A binder for the immunity protein Imm1 from Pseudonocardiaceae faces a mixed surface: it must cover aromatic and aliphatic side chains on the target's strands while accommodating the charged and polar groups around them. All structures and binding outcomes here are computed predictions, not laboratory measurements.

Target sequence: MVALEAWFDRNAEGPTIVHTPAELDAVLDTVVEWNMPTTVQLLTADNPGHVLLDVGLDARTGRGVLYYFGPDKPDGWISKGPYAAEPPPIYYFTGSDTEFPADAEIPLADARRAAHEFMHNGGGWPNGIEGQPRWD

Starting binder: GKNYILIKIKSEKLKEIVEKIADDVEDLSYLYNEGKITQKEVAENLKKYSEIKDVIEASFHTLLIIFNSGDEVFVLLLKDKVIFRNVG

Structure prediction before any mutation:
Amino acid sequence: MVALEAWFDRNAEGPTIVHTPAELDAVLDTVVEWNMPTTVQLLTADNPGHVLLDVGLDARTGRGVLYYFGPDKPDGWISKGPYAAEPPPIYYFTGSDTEFPADAEIPLADARRAAHEFMHNGGGWPNGIEGQPRWD
Amino acid sequence: GKNYILIKIKSEKLKEIVEKIADDVEDLSYLYNEGKITQKEVAENLKKYSEIKDVIEASFHTLLIIFNSGDEVFVLLLKDKVIFRNVG
Repeated sequence: MVALEAWFDRNAEGPTIVHTPAELDAVLDTVVEWNMPTTVQLLTADNPGHVLLDVGLDARTGRGVLYYFGPDKPDGWISKGPYAAEPPPIYYFTGSDTEFPADAEIPLADARRAAHEFMHNGGGWPNGIEGQPRWD
Repeated sequence: GKNYILIKIKSEKLKEIVEKIADDVEDLSYLYNEGKITQKEVAENLKKYSEIKDVIEASFHTLLIIFNSGDEVFVLLLKDKVIFRNVG
């Protein structure tokens, strides 16, 4: 288990530092309560692996998305779930919009669990969630 | 006026390089967030600097700049600020 930097608050001057699973849930709960599709970008605090996980959360749909980047996935890796959104889903990262593939959405609970798996495994792709390449 | 934030940039050499490009990154980030250029175009424009080895689209709104020094910096292209965060 590793400490994380969480980037999510447009008005903050720096990241929220997350040392525990309870602190991670506090961040995720805060974003979910905004009640719009919002991405939390997670980095390991000392980040020796050059890894990040974007965790998209949308309380209105009960869905989320994931994007992962690291040395073993330099082109990016996106969640692949059971939904087919039309139009493709949009998530906001500190006010900037991102369009995800139509099949990227997973259940919100799985997106939240993925954030915890990233913390626990020290910055890797979460177990039990199917992924796909970012491009094509 | 500075609309950028430096995180974990402790080396004076790296700080000088980042500050050298910062105004250009801010201008490119503004155009990107206005929909006038793509994130790929931001990355390509930044490759003009002799200090920069490569620029990778690490995530949506996030670039990874690899400098010839071997330093690597995440750059967050946000609507109201740019964030430079040392990877190492």

Each candidate mutates the current lead, the best binder so far, and its mutations carry forward only if it takes over.

## Position 57

How would binding shift with Glu57→Arg in strand 2? It is predicted to strengthen greatly, making this the current lead. The backbone hydrogen bond to target Arg134 stays, while the arginine lies against that residue despite their like charges and adds a salt bridge and hydrogen bond to target Asp136. Binder Gln39 and Lys40 also engage this pair. Replacing an acid with a base near an aspartate plausibly explains the gain.

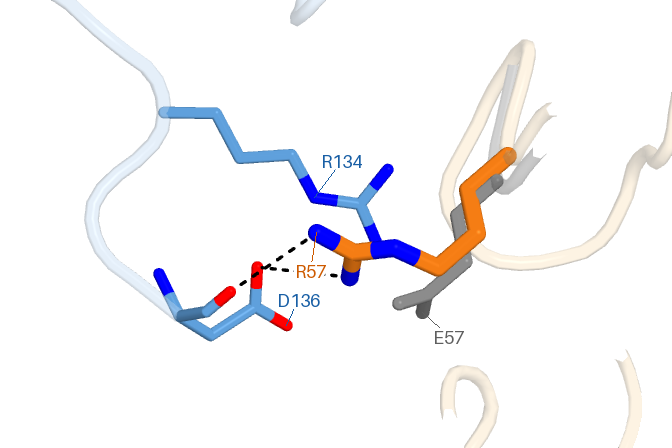
Glu57→Arg, with the old side chain gray, the new one orange, and target Arg134 and Asp136 blue. These views use one predicted model apiece and draw its polar contacts as dashes; the discussion ignores those that don't recur across predictions.

## Position 81

Would Lys81→Arg in strand 5 be an upgrade? No, the prediction is a wash. Arginine keeps the hydrogen bond to target Ala12's backbone and adds one to target Arg10's, but binder Lys40 and His61 lose contacts, perhaps offsetting it.

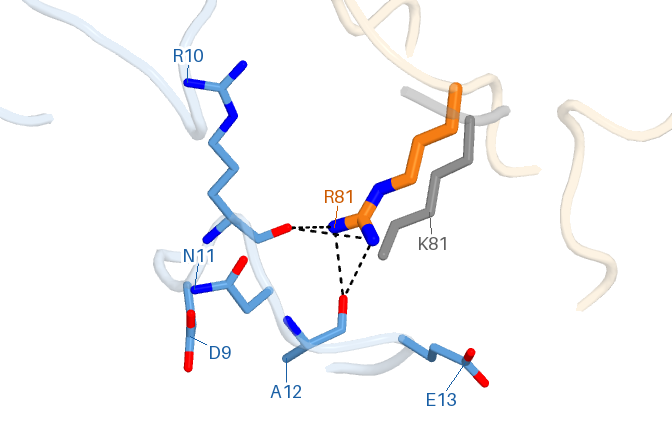
Lys81→Arg beside target Arg10 and Ala12.

## Positions 5 and 85

What would you expect from Ile5→Tyr/Arg85→His? Predicted binding hardly moves. In strand 1, tyrosine rests against target Glu13 as isoleucine did. In strand 5, histidine trades a salt bridge with target Glu5 and a hydrogen bond to target Ala45 for a Glu5 hydrogen bond and packing against target Glu5 and Trp7.

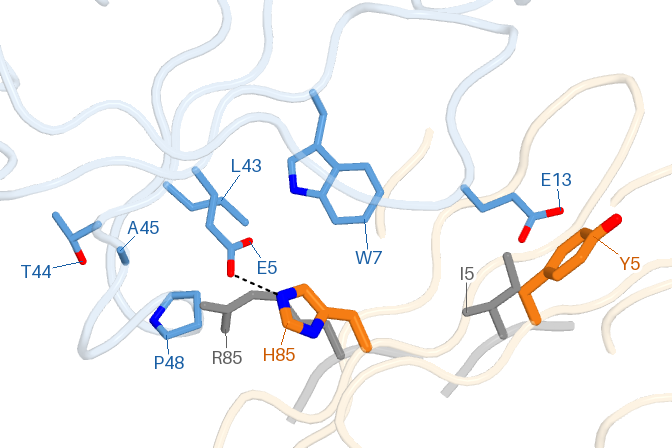
Ile5→Tyr/Arg85→His with target Glu5, Trp7 and Glu13.

## Position 40

How would binding respond to Lys40→His in helix 2? No real shift is predicted. Lysine's hydrogen bond to the backbone of target Asp136 goes unreplaced, so it appears dispensable.

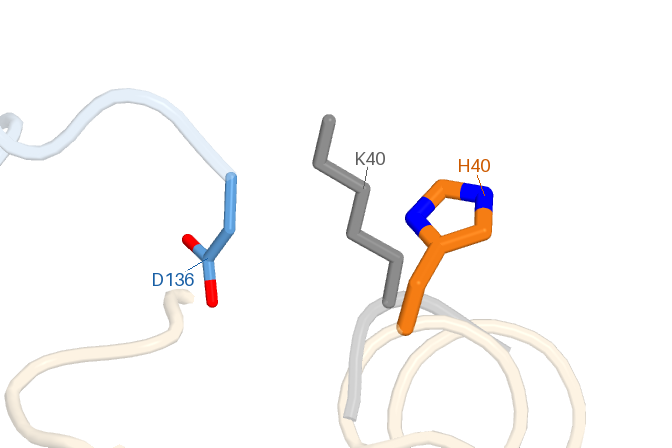
Lys40→His near target Asp136.

## Position 60

Suppose a binder loop takes on Phe60→Pro. Is that an upgrade? No, a predicted downgrade. Phenylalanine nestles among target Tyr67, Thr98, Phe100 and Arg134, whereas proline reaches only Tyr67 and Thr98. Its small ring probably underfills the space and may constrain the loop.

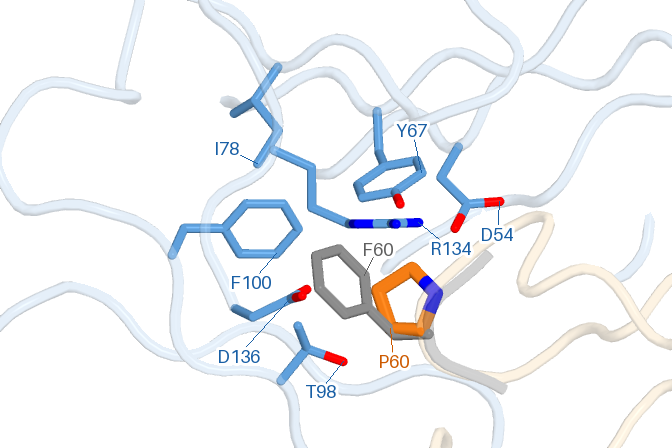
Phe60→Pro among target Tyr67, Thr98, Phe100 and Arg134.

## Position 39

What, if anything, should Gln39→Trp in helix 2 do? Next to nothing, by prediction. Glutamine's hydrogen bond to target Arg134 disappears and tryptophan finds no lasting partner, again suggesting that this helix contributes little directly.

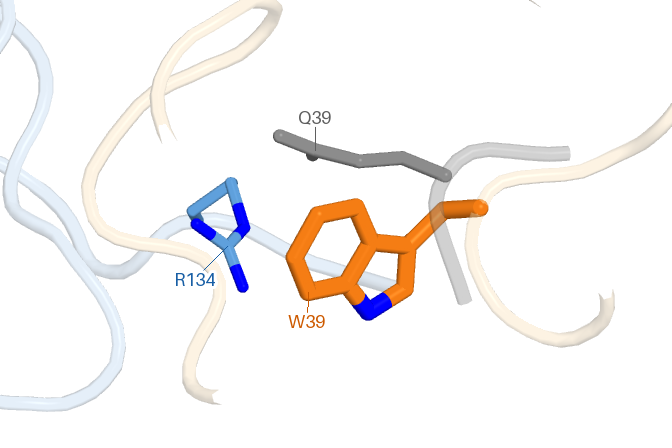
Gln39→Trp near target Arg134.

## Positions 60 and 83

How would binding change with Phe60→Arg/Ile83→Val? It is predicted to weaken sharply. Arginine forms a salt bridge with target Asp136 but, of phenylalanine's packing partners, retains only target Thr98. Valine in strand 5 still meets target Trp7. Given the proline result, the missing aromatic ring is the likelier cause, though neither mutation is tested alone.

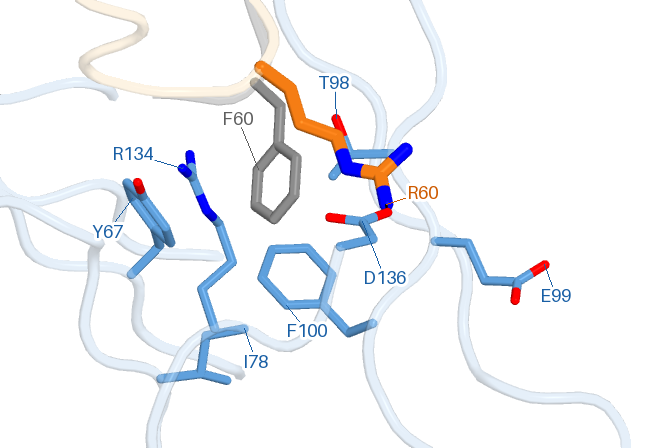
Phe60→Arg with target Tyr67, Thr98, Phe100 and Asp136.

## Positions 58 and 59

Would swapping in Ala58→Leu/Ser59→Ala improve binding? No, it is modelled as about even. These strand 2 positions keep their packing against target Leu52, Tyr67 and Phe69, along with the backbone hydrogen bond to Tyr67. Serine's hydrogen bond to target Asp54 is lost at no apparent net cost.

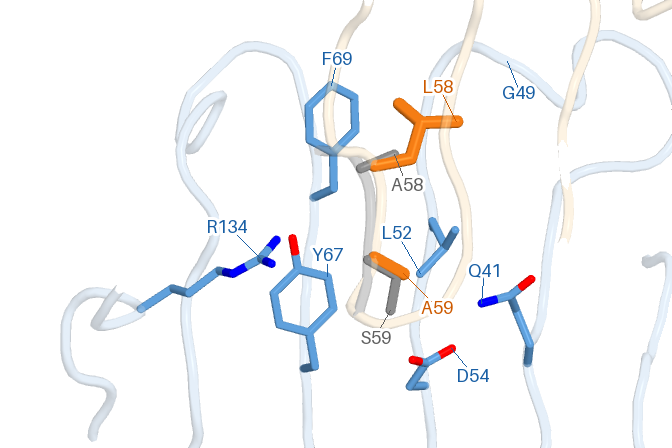
Ala58→Leu/Ser59→Ala facing target Leu52, Asp54, Tyr67 and Phe69.

## Position 7

What would you expect of Ile7→Val in strand 1? Predicted binding stays much the same. Isoleucine sits against target Trp7, while valine, a carbon shorter, only grazes it. The contacts do not explain why this retreat goes unpenalized.

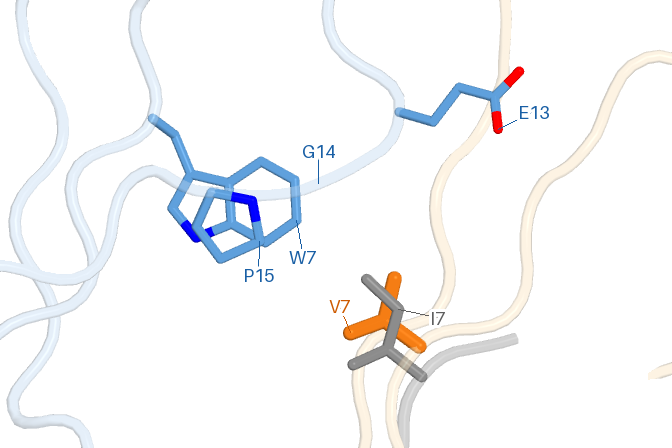
Ile7→Val beside target Trp7 and Glu13.

## Positions 62 and 72

Which way would Thr62→Gly/Glu72→Met move binding? Neither way appreciably, the prediction says. Glycine removes strand 3's hydrogen bond to target Gln41, and methionine gives up glutamate's hydrogen bond and packing between strand 4 and target His50. A new salt bridge from binder Lys79 to target Asp97 may compensate.

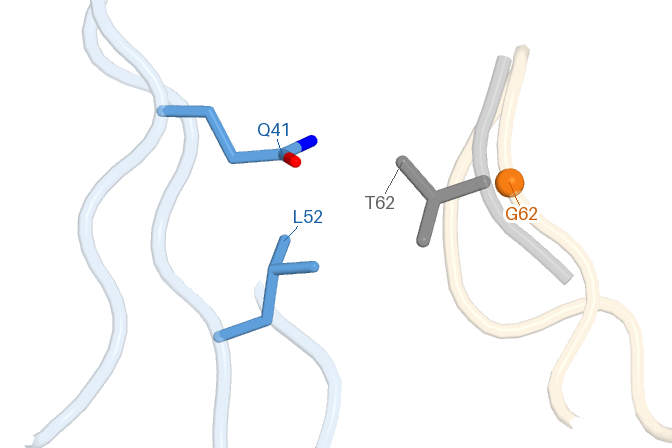
Thr62→Gly near target Gln41 and Leu52.

## Positions 25 and 85

Suppose the binder gains Val25→Met/Arg85→Tyr. Is that an upgrade? Yes, a predicted upgrade, and it becomes the current lead. Position 25, in helix 1, makes no lasting target contact before or after. Tyrosine replaces arginine's links to target Glu5 and Ala45 with a Glu5 hydrogen bond and packing against target Glu5 and Trp7. A broad ring may suit this patch, but histidine made similar contacts in a candidate that only tied, so neither mutation can take sole credit.

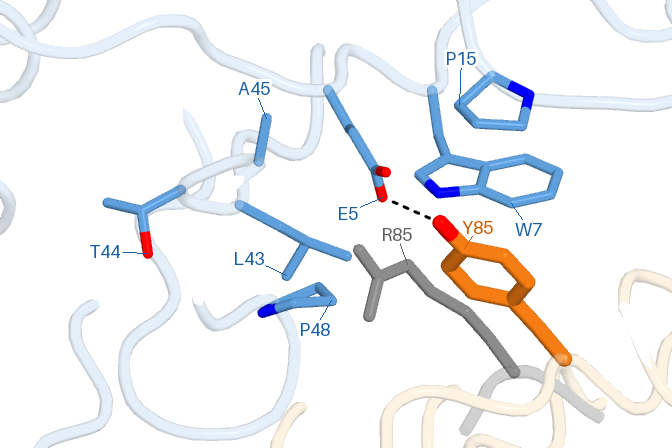
Arg85→Tyr with target Glu5, Trp7 and Ala45.

## Position 58

What should Ala58→Asp do to binding strength? Little is predicted to change. Aspartate preserves the backbone hydrogen bond to target Tyr67 and contact with target Phe69, and also reaches target Leu52. Tolerance of both leucine and aspartate suggests that the backbone matters most here.

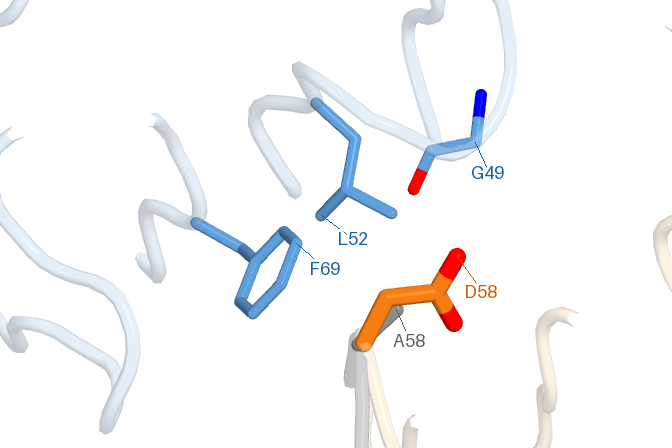
Ala58→Asp beside target Leu52 and Phe69.

## Positions 59 and 61

How would binding shift with Ser59→Gly/His61→Phe? It is expected to weaken. Glycine loses serine's bond to target Asp54 and only brushes target Leu52 and Tyr67. In the loop, phenylalanine still contacts target Phe93 and Ser96 but cannot reproduce histidine's hydrogen bonds to target Asp97 and Thr98. Alanine's earlier tolerance at 59 points toward lost packing or the lost histidine bonds, without separating them.

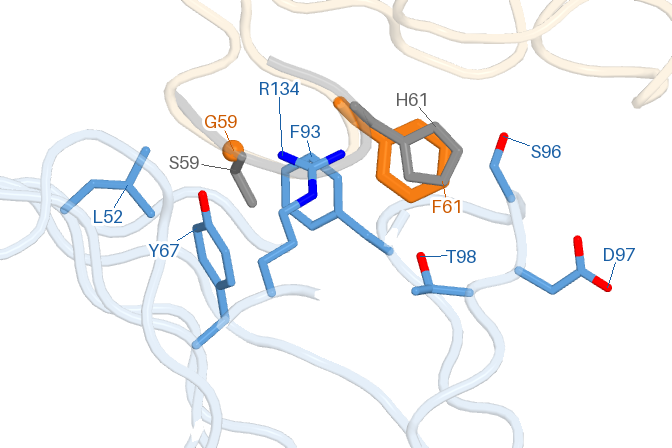
Ser59→Gly/His61→Phe with target Leu52, Tyr67, Phe93, Asp97 and Thr98.

## Position 7 again

Would Ile7→Leu be a step up? Yes, predicted binding improves, and this candidate becomes the current lead. Both isomers lie against target Trp7, while binder Tyr85 gains contact with target Pro48 and binder Phe74 loses target Leu52. Leucine's different branching may fit better, though the contacts do not settle it.

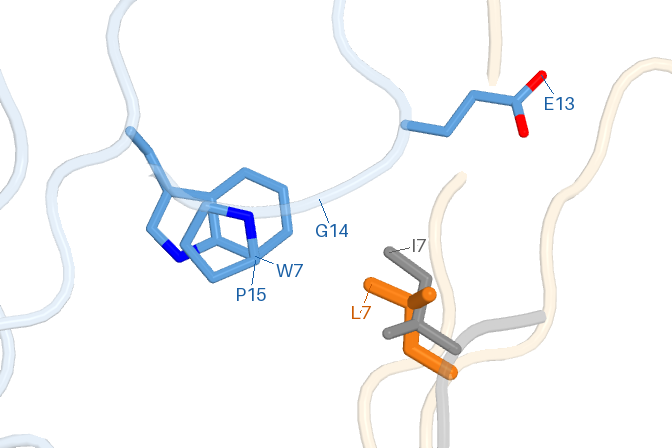
Ile7→Leu beside target Trp7 and Pro15.

## Position 80

What would you expect from the loop mutation Asp80→Met? A large drop in predicted binding. Aspartate forms a salt bridge with target Arg10, whereas neutral methionine merely skims target Ser96. The binder shifts position, suggesting that the charge pair helps hold it in register.

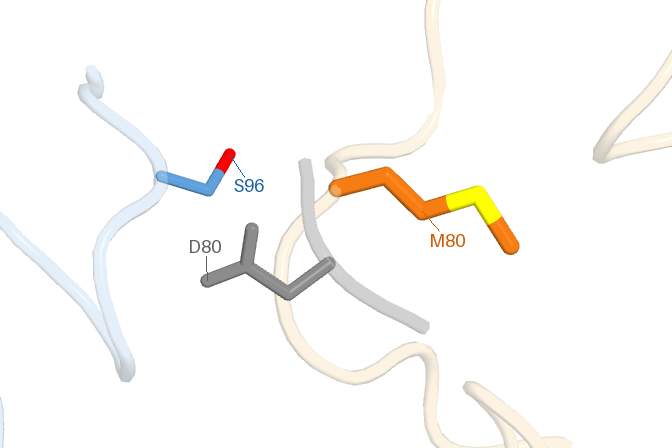
Asp80→Met near target Ser96, with the old binder laid onto the new pose.

## Positions 81 and 85

How would binding fare with Lys81→Ile/Tyr85→Val? It is predicted to weaken drastically. Neither new side chain can supply lysine's hydrogen bonds to the target backbone at Arg10 and Ala12, or tyrosine's to target Glu5. This candidate cannot be placed reliably on the target, so its contacts and each mutation's share of the loss are unknown.

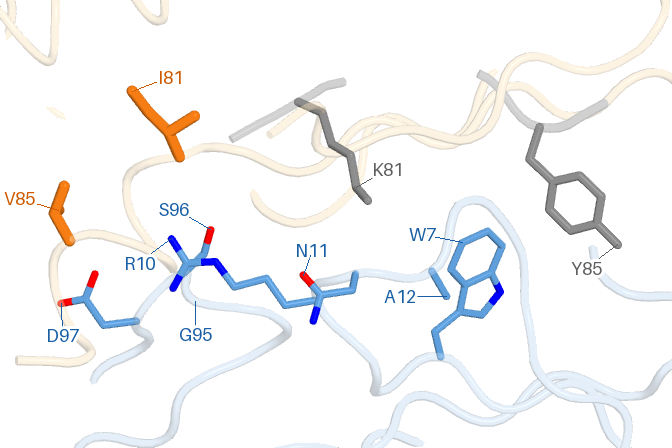
Lys81→Ile/Tyr85→Val laid onto the earlier design's pose, with target Trp7, Arg10 and Ala12.

## Position 78

Suppose strand 4 takes on Leu78→Gln. Is that an upgrade? No, a predicted tie. Contact moves from target Phe93 to target Thr94, and binder Lys79 gains a backbone hydrogen bond to Thr94, perhaps balancing the lost hydrophobic packing.

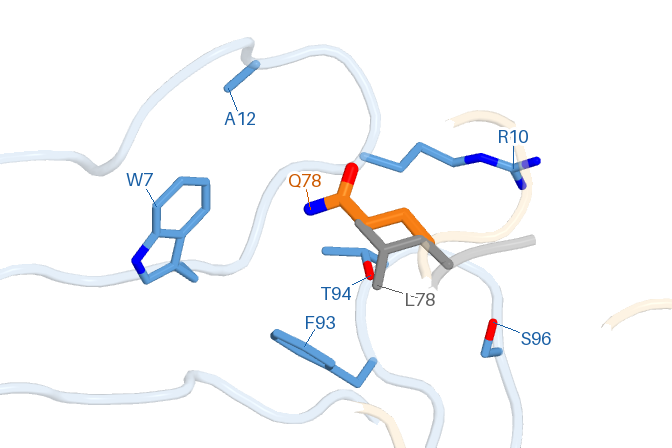
Leu78→Gln near target Phe93 and Thr94.

## What this target wants

The best design carries Ile7→Leu/Val25→Met/Glu57→Arg/Arg85→Tyr. Its interface is confidently modelled, and it is predicted to bind far better than the starting binder.

Final binder: GKNYILLKIKSEKLKEIVEKIADDMEDLSYLYNEGKITQKEVAENLKKYSEIKDVIRASFHTLLIIFNSGDEVFVLLLKDKVIFYNVG

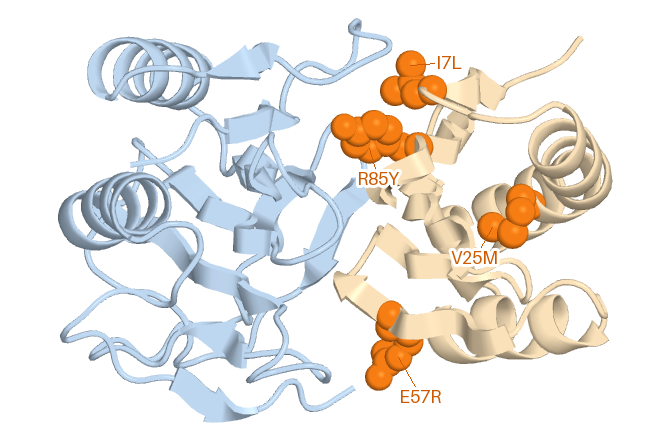
The final complex, with the target pale blue, the binder pale orange and the mutated side chains as orange spheres.

The predictions favor hydrophobic packing supported by well-placed charges. They prefer binder Arg57 facing target Asp136, binder Asp80 paired with target Arg10, and an aromatic ring at binder position 60 against target Tyr67 and Phe100. Beside target Trp7, they favor leucine at binder position 7. Evidence from paired mutations also supports tyrosine at binder position 85, hydrogen-bonding histidine at 61 and a small side chain at 59, while either lysine or arginine serves at 81.

Binder positions 39, 40, 58 and 78 tolerate the substitutions tried. The predictions argue against replacing binder Phe60 with proline or arginine, removing the acid at 80, or stripping hydrogen-bonding side chains jointly from 59 and 61 or from 81 and 85.